How does an antibody grip a surface where positive charges and greasy rings lie side by side? The target, a bacterial GIY-YIG domain-containing protein, offers a site of helices and loops in which arginines and lysines mingle with tryptophans and tyrosines. Burying a charge costs energy unless a partner replaces its water, whereas burying a ring usually pays.

We follow a series of antibody Fv variants, comparing each with the running best. The structures are models, and every gain, loss or tie in binding is computed rather than measured.

Target: MKLMKIFYVYILASKKDGFLYTGLTSDLPKRIWEHKEGVAEGHTKSYSIKRLVYYEIHDTFEQAEIREKRIKRWRREWKDRLVEERNPEWNDLYSEICK

Starting design: VH: EVQLVESGGGLVQPGGSLRLSCAASGFDFSDFWMNWVRQAPGKGLEWVGEIKDELDDYTTHYAESVKGRFTISRDDSKNSLYLQMNSLKTEDTAVYYCARDSRTSLSENDDDEEDDPWGQGTTVTVSS VL: DIVMTQTPLSLSVTPGQPASISCKSSQSLYGYGDNPLLNWVLQKPGQSPQRLIYDVSNRDSGVPDRFSGSGSGTDFTLKISRVEAEDVGVYYCMQVDLTTTFGQGTKLEIK

Predicted complex (target, then binder):
């Protein structure tokens, strides 16, 4: 069986009504761990943006990059709706992705 | 009050270089994405490019017409945006505006949509 | 790059009469749901451009309610229900999806 590479577009929150950050990674558990431990690029740690509230999977880097770029331009209201479609309680999804 | 003031325009020969500056005040410059837009004499608006904030590693994007010749940069400690223009062509003759983007890499709750302020522009003339 | 095509390129209107400007994109514009990131910008004579409408139909603060925007997919329209002398200038549609592009502009004049 060949290893297929997948890509994640994800949203971090400081809290439900706090700051949101949109990112792209091929290794979601590792990337979220880096945010939580404060070893990611420094500015998300300055705002304590550590809660994984949304993620989606893409088959190619190109598809994920386009999606990430579009979500980054969205209004906050639209990002909230996207999160709430699958995560209405704004739970931290980190334990879910580590199973 | 938000102000954007462009400078550095002038007359330059084809093939030459010029560096434009935009001084920002009245807002937290480091939080915002920034744009350059130009307008040739008697013509419409043309987007030149954008630069994102530090959270997105100051990533830039350019219109195809300027890609490879123009470079956007910023210095957040000086509240300044720059446009380095190389290999200038007569079709680059325009008024150049800097503009604040209403979007940021970090999304806050309850944001009102604010105006995207534009500067007054600086004129670049590329002529032999 | 997404091409934005405006029609008409010039419009001469008797004061008090309606005006309509069309903007068509070369491909569908994306946002959340039916609200793509399409704006309208006005450049009055001798001034810098100013945004009038954002996200298809939302008026910026201070924009009179005689201005309205509509559309979806590739077809967008700006309407002025009753043109006034202060409305003269060049109107641009502007998409801000992955990049930013402007229409060619529509010059509005008073007859």
């Amino acid at each position: 069986m060949k290893l297929m590479k997948i890509f994640y577009v994800y949203i971090l929150a400081s809290k439900k009504d706090g700051f949101l950050y949109t990112g792209l990674t091929s290794d979601l558990p590792k990337r979220i761990w880096e945010h939580k431990e404060g070893v990611a690029e420094g500015h998300t740690k300055s705002y304590s943006i550590k809660r994984l509230v949304y993620y989606e999977i893409h088959d190619t880097f190109e598809q994920a990059e386009i999606r990430e770029k579009r979500i980054k331009r969205w209004r906050r209201e639209w990002k909230d709706r996207l999160v709430e479609e699958r995560n209405p309680e704004w739970n931290d999804l980190y334990s879910e992705i580590c199973k | 009050e938000v102000q954007l003031v462009e400078s550095g325009g002038g007359l330059v020969q084809p093939g030459g270089s010029l560096r434009l500056s935009c001084a920002a005040s009245g807002f937290d410059f480091s939080d915002f994405w920034m744009n350059w837009v130009r307008q040739a004499p008697g013509k419409g608006l043309e987007w030149v490019g954008e630069i994102k904030d530090e959270l997105d590693d100051y990533t830039t994007h350019y219109a195809e017409s300027v890609k490879g010749r123009f470079t956007i940069s910023r210095d957040d400690s000086k509240n300044s945006l720059y446009l380095q223009m190389n290999s200038l062509k007569t079709e680059d003759t325009a008024v150049y505006y800097c503009a604040r983007d209403s979007r940021t890499s970090l999304s806050e709750n309850d944001d009102d949509e604010e105006d995207d302020p534009w500067g007054q522009g600086t004129t670049v003339t590329v002529s032999s | 790059d997404i091409v934005m095509t405006q029609t008409p390129l010039s419009l001469s209107v008797t004061p008090g009469q309606p005006a309509s400007i069309s903007c068509k994109s070369s491909q569908s514009l994306y946002g959340y749901g039916d609200n793509p990131l399409l704006n309208w910008v006005l450049q009055k004579p001798g001034q810098s451009p100013q945004r009038l409408i954002y996200d298809v139909s939302n008026r910026d603060s201070g924009v009179p309610d005689r201005f309205s925007g509509s559309g979806s997919g590739t077809d967008f329209t700006l309407k002025i229900s009753r043109v006034e002398a202060e409305d003269v200038g060049v109107y641009y549609c502007m998409q801000v999806d992955l990049t930013t592009t402007f229409g060619q502009g529509t010059k509005l004049e008073i007859k």

Numbering is sequential along each chain, and antibody residues are marked heavy-chain or light-chain.

Step 1 combines heavy-chain E108S and E113N. E108 rests on target F19 and hydrogen-bonds through its backbone to target R76, while E113 forms a salt bridge with target R75. Predicted binding is about the same, so the start remains the running best. Serine keeps the contacts at 108, but asparagine lets go of R75, suggesting that this salt bridge contributes little.

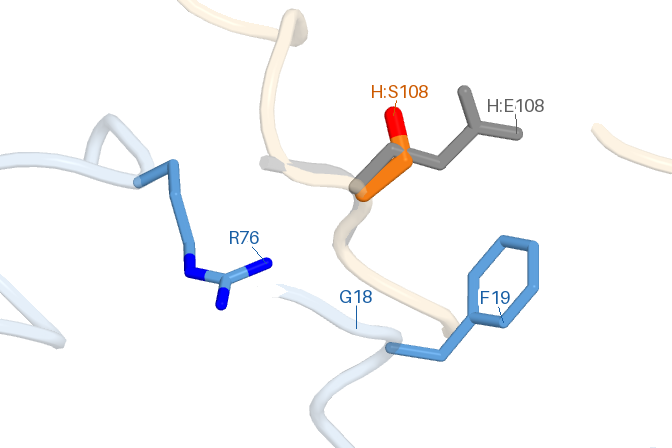
Heavy-chain E108S near target F19 and R76, with the old side chain gray, the new one orange and target residues blue. In every panel, a dashed line is a polar contact in that particular model; some don't hold up in repeat predictions, and the text doesn't count them.

Step 2 is heavy-chain T104P, at a CDR-H3 threonine that only grazes target K72. The variant is predicted to bind more tightly and becomes the running best. The backbone at 104 now hydrogen-bonds to target K79, and heavy-chain E54 gains a bond to target Y47, though some other contacts lapse. Proline restricts backbone rotation, so it may hold the loop in a useful shape.

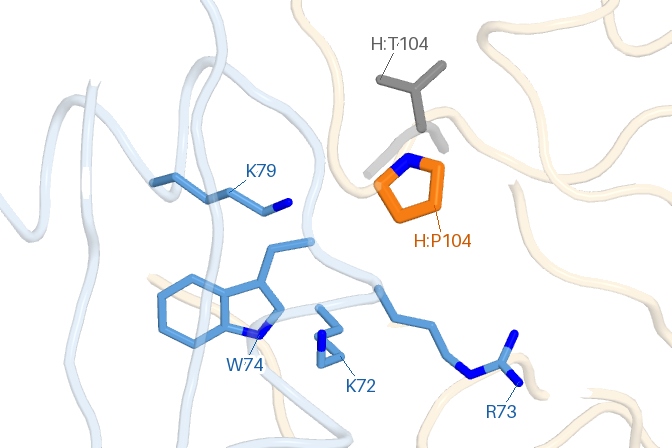
Heavy-chain T104P with target K72, R73, W74 and K79.

Step 3 pairs heavy-chain D101E with light-chain D97Y. D101 brushes target R73, and D97 lies against target R70 in a salt bridge. Predicted binding is far weaker, and both mutations are dropped. The complex cannot be modelled reliably, so there are no new contacts to read. Replacing an arginine's acidic partner with a bulky ring is a plausible cause, but the longer acid at 101 may also matter.

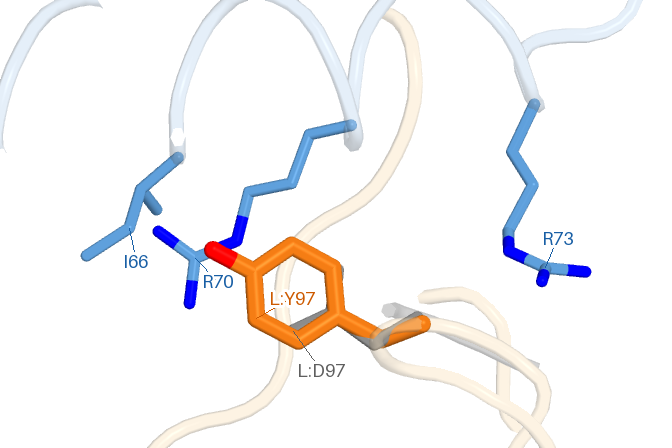
Light-chain D97Y, overlaid on the earlier pose, with target I66, R70 and R73.

Step 4 makes heavy-chain E113Y and light-chain P36A. In the running best, neither old residue has a lasting contact with the target. This pair is predicted to bind more tightly and is carried forward. The tyrosine lies against target R75, and the alanine just reaches target W78. An aromatic face suits arginine's flat charged group, and removing proline may relax CDR-L1, but their contributions cannot be separated.

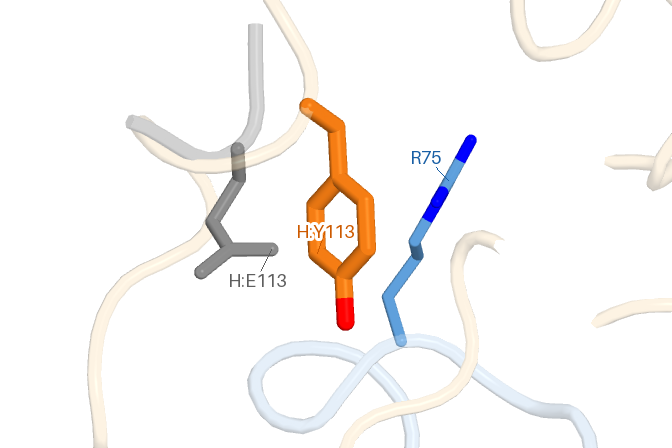
Heavy-chain E113Y beside target R75.

Step 5 introduces heavy-chain R103I and light-chain Y32G. R103 has no stable target partner at this stage, whereas Y32 nestles among target W74, W78, R81 and L82 and hydrogen-bonds to target E85. Predicted binding is weaker, and the running best stands. Isoleucine meets target R75, but glycine scarcely reaches the tryptophan patch. Uncovering that patch is the likelier cost, although neither mutation is tested alone.

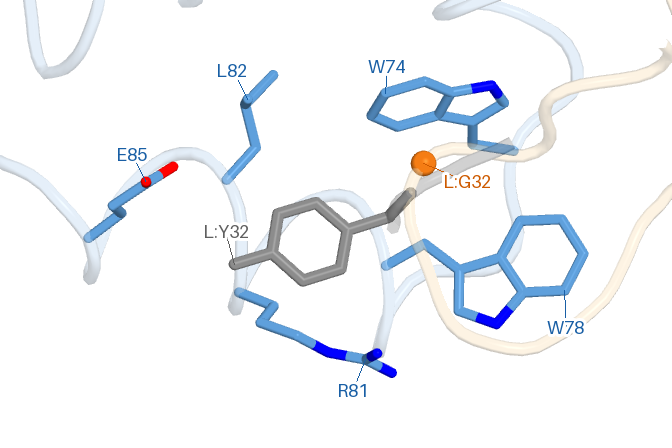
Light-chain Y32G with target W74, W78, R81, L82 and E85.

Step 6 tries heavy-chain W33G with light-chain V96R. W33 leans on target K72 and R73, and the backbone of V96 hydrogen-bonds to that same arginine. The prediction hardly moves, and the pair is not kept. Glycine gives up the ring's contacts, while the new arginine keeps the backbone bond but brings a like charge near R73. New packing elsewhere, including heavy-chain D56 against K72, may compensate.

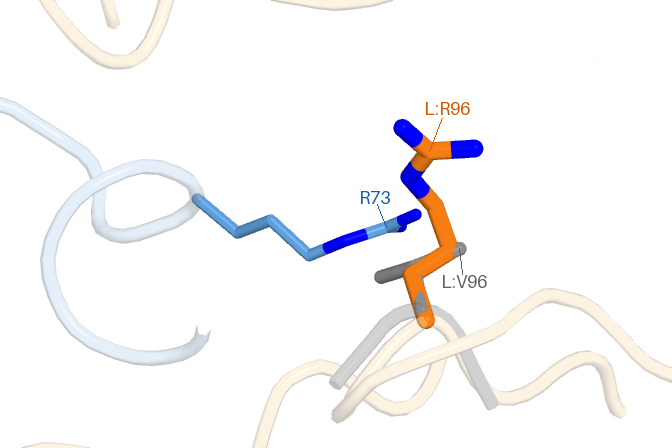
Light-chain V96R next to target R73.

Step 7, light-chain L37E, replaces a leucine in contact with target R73, W74, R75 and W78. The variant is predicted to bind more weakly and is set aside. Glutamate retains contact only with W78. Despite the nearby arginines, this spot seems to call for nonpolar packing, which a carboxylate supplies poorly.

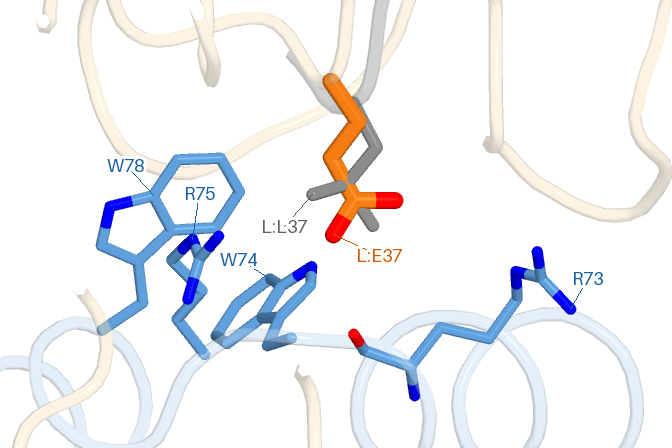
Light-chain L37E among target R73, W74, R75 and W78.

Step 8 is light-chain T99L, at a CDR-L3 threonine that skims target R73. Predicted binding is essentially unchanged, and threonine stays. Leucine makes the same glancing contact, so the position is probably peripheral. Elsewhere, heavy-chain D57 loses its hydrogen bond to target H43.

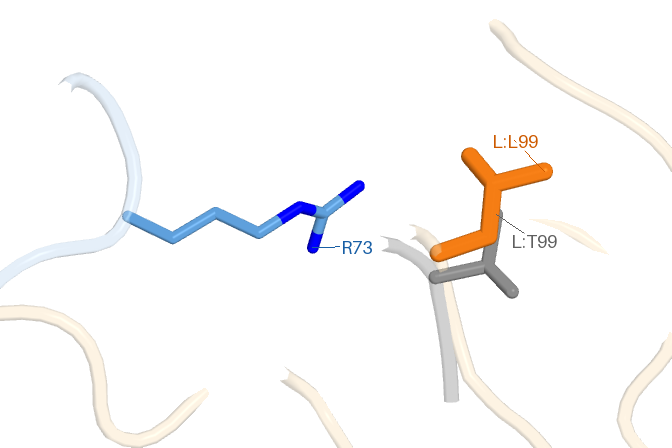
Light-chain T99L near target R73.

Step 9, heavy-chain D57H, changes the CDR-H2 aspartate that makes this bond to target H43 in the running best. Here predicted binding is weaker, so aspartate is retained. Histidine finds no lasting partner, and heavy-chain E54 and L55 lose their hold on target Y47. Similar losses carry no evident penalty in steps 6 and 8, so the contacts do not fully explain the result.

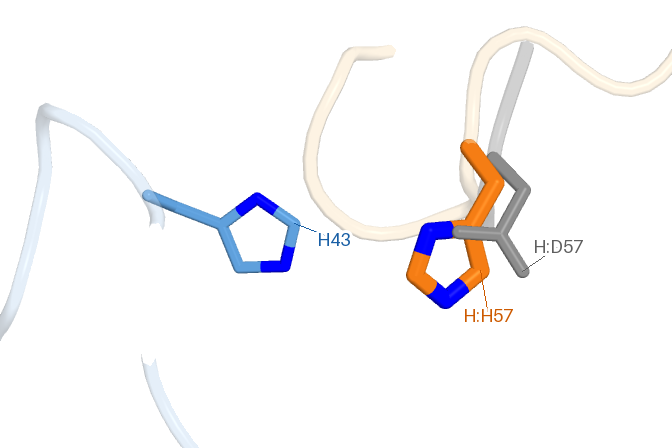
Heavy-chain D57H beside target H43.

Step 10 joins light-chain A36G and L98W. A36 lightly touches target W78, while L98 sits against target I66 and R70 and makes a backbone hydrogen bond to target R73. The variant is predicted to bind far more weakly and is discarded. Glycine loses contact, tryptophan settles on target E65, I66 and K69, and the antibody shifts on the target. The large ring may not fit the original arrangement, though a looser CDR-L1 could contribute.

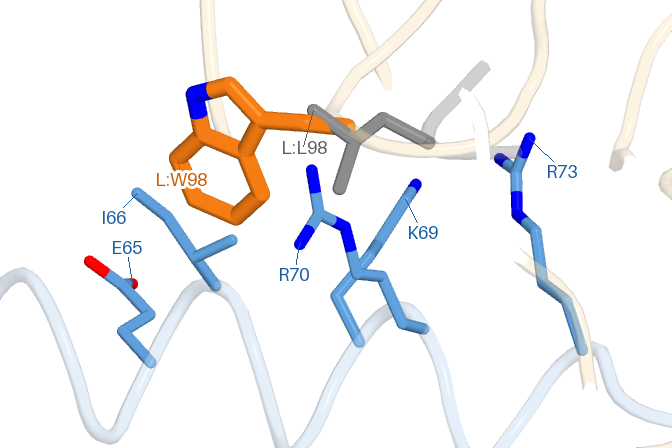
Light-chain L98W with target E65, I66, K69, R70 and R73.

Step 11 couples heavy-chain D56T with light-chain L37Y. D56 forms a salt bridge with target K72, and L37 covers target R73, W74, R75 and W78. Predicted binding is much weaker, and neither mutation survives. No dependable model of the complex emerges. Threonine cannot supply the charge and tyrosine may crowd the leucine's space, so either could be responsible.

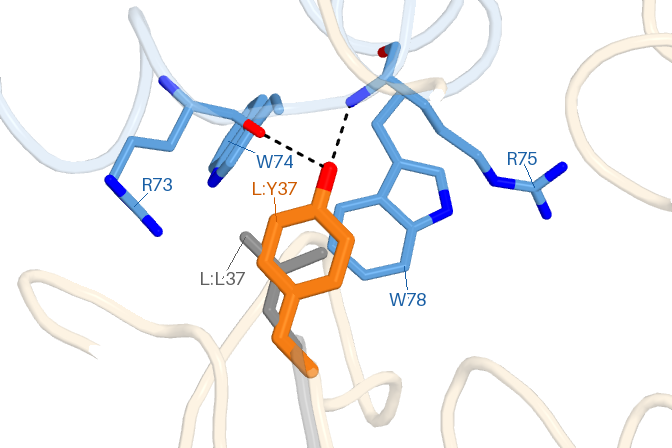
Light-chain L37Y with target R73, W74, R75 and W78.

Step 12 is heavy-chain L55Y, at a CDR-H2 leucine surrounded by target Y21, H43, T44, Y47 and I49. The two designs are predicted to bind about equally, so leucine remains. Tyrosine only brushes Y21 and H43, but hydrogen bonds appear between CDR-H3 and target R76 and E77, perhaps offsetting the lost packing.

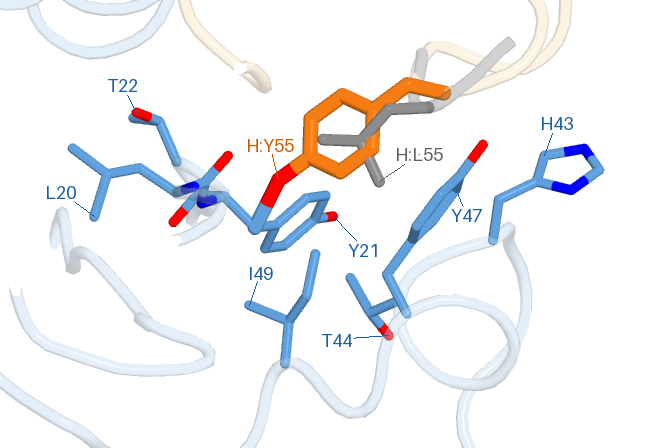
Heavy-chain L55Y near target Y21, H43, T44, Y47 and I49.

Step 13, light-chain Y30L, alters a CDR-L1 tyrosine that rests on target R70 and hydrogen-bonds through its backbone to target W74. Predicted binding is stronger, giving a new running best. Leucine preserves both interactions, while light-chain D55 gains packing against target R75 and light-chain L98 against target K69. The local contacts do not explain the gain, but a smaller side chain may let the light chain seat better.

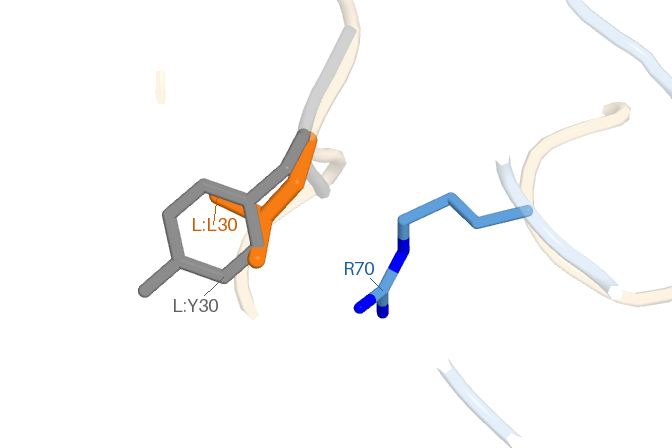
Light-chain Y30L beside target R70.

Step 14 makes heavy-chain F32Y, at a CDR-H1 residue with no persistent target contact. Predicted binding holds level, and the mutation is left behind. Tyrosine does not engage the target either, so its added hydroxyl presumably has little to act on.

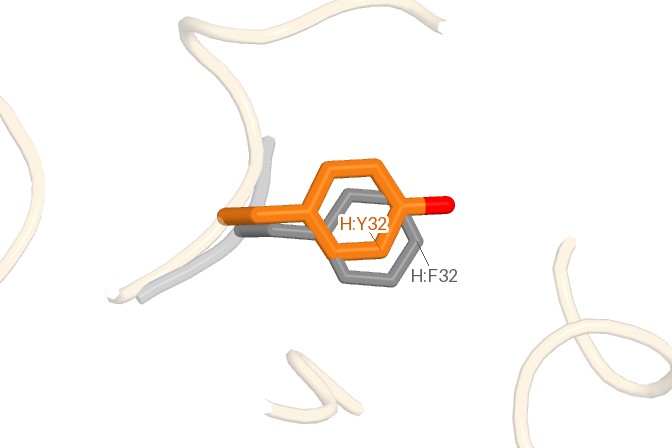
Heavy-chain F32Y, with no target residue close enough to draw.

Step 15 combines heavy-chain Y113H and light-chain Y32L. Y113 lies on target R75, while Y32 covers target W74, W78, R81 and L82 and hydrogen-bonds to target E85. The variant is predicted to bind about as well, leaving the running best in place. Histidine only grazes R75, and leucine keeps the patch covered without bonding to E85. Compare the glycine of step 5: nonpolar bulk appears to matter more here than the hydroxyl.

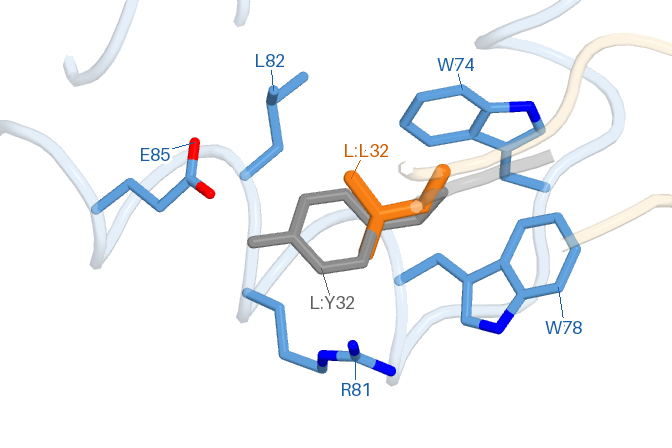
Light-chain Y32L with target W74, W78, R81, L82 and E85.

Step 16 brings light-chain G31A and D55E. G31 skims target W74 and W78, while D55 presses on target R75 and W78 and forms a salt bridge with the arginine. The pair is predicted to bind more weakly and is not adopted. Alanine touches both tryptophans more fully, and glutamate keeps the salt bridge but no longer packs against R75. Each mutation adds a carbon, and either might disturb a close fit.

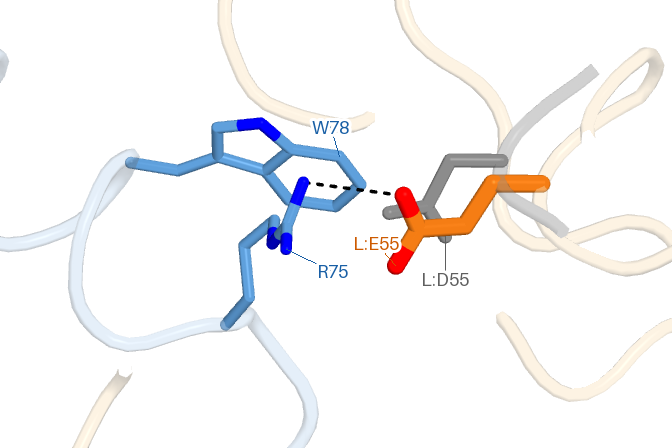
Light-chain D55E next to target R75 and W78.

Step 17, light-chain G31D, changes only that glycine at the edge of target W74 and W78. Predicted binding is far weaker, so glycine stays. Aspartate makes just a faint contact with W74, and heavy-chain contacts with target H43, T44 and K79 disappear. A charged side chain may be unwelcome beside the tryptophans, or the loop may need glycine's small size and flexibility, which would also fit step 16.

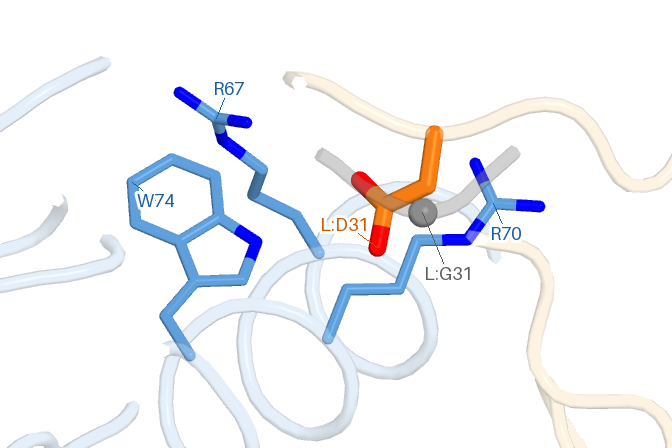
Light-chain G31D with target R67, R70 and W74.

Step 18 is heavy-chain P104S, replacing the proline whose backbone bonds to target K79. The variant is predicted to bind more weakly, and proline is kept. Serine loses that bond and merely brushes target K72, as threonine does in the starting design. All three residues have a backbone carbonyl, so proline's advantage probably lies in how it positions the loop.

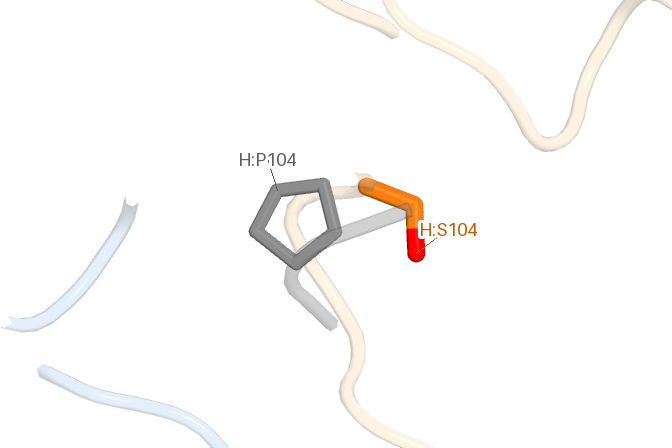
Heavy-chain P104S, with no target residue near enough to be shown.

The best design overall carries heavy-chain T104P and E113Y with light-chain Y30L and P36A. It is predicted to bind far more tightly than the start, and its interface is modelled with confidence.

Final design: VH: EVQLVESGGGLVQPGGSLRLSCAASGFDFSDFWMNWVRQAPGKGLEWVGEIKDELDDYTTHYAESVKGRFTISRDDSKNSLYLQMNSLKTEDTAVYYCARDSRPSLSENDDDYEDDPWGQGTTVTVSS VL: DIVMTQTPLSLSVTPGQPASISCKSSQSLLGYGDNALLNWVLQKPGQSPQRLIYDVSNRDSGVPDRFSGSGSGTDFTLKISRVEAEDVGVYYCMQVDLTTTFGQGTKLEIK

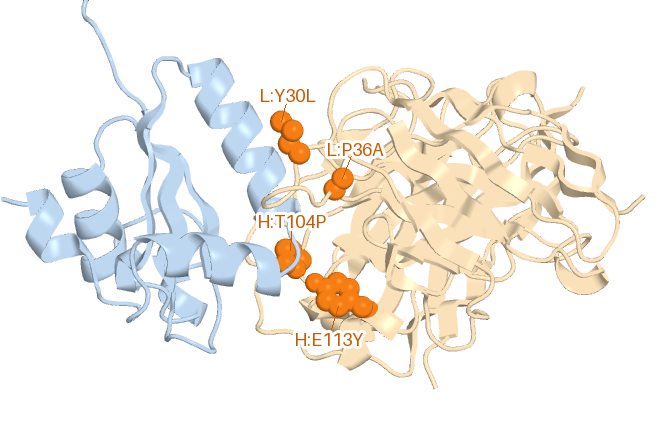
The whole final complex, with the target pale blue, the antibody pale orange and side chains that differ from the start as orange spheres.

What, then, does this target want? The predictions favor acids placed against its basic residues, with nonpolar side chains over its rings. In the final model, heavy-chain E50 and D101 pair with target R73, heavy-chain D56 with target K72, light-chain D97 with target R70, and light-chain D55 with target R75. The patch around target W74 and W78 is best served by leucine at light-chain 37 and a sizeable side chain, tyrosine or leucine, at light-chain 32. Leucines at light-chain 30 and 98 suit the surface around target R70. Loop shape also seems to count: the predictions favor proline at heavy-chain 104, glycine at light-chain 31, and alanine at light-chain 36 together with tyrosine at heavy-chain 113.

The predictions disfavor acids at light-chain 31 or 37, however positive the site looks, and histidine in place of heavy-chain D57. With less certainty, because these mutations come in pairs, they also argue against stripping the side chain from light-chain 32, lengthening the acids at light-chain 55 or heavy-chain 101, and placing large rings at light-chain 37, 97 or 98.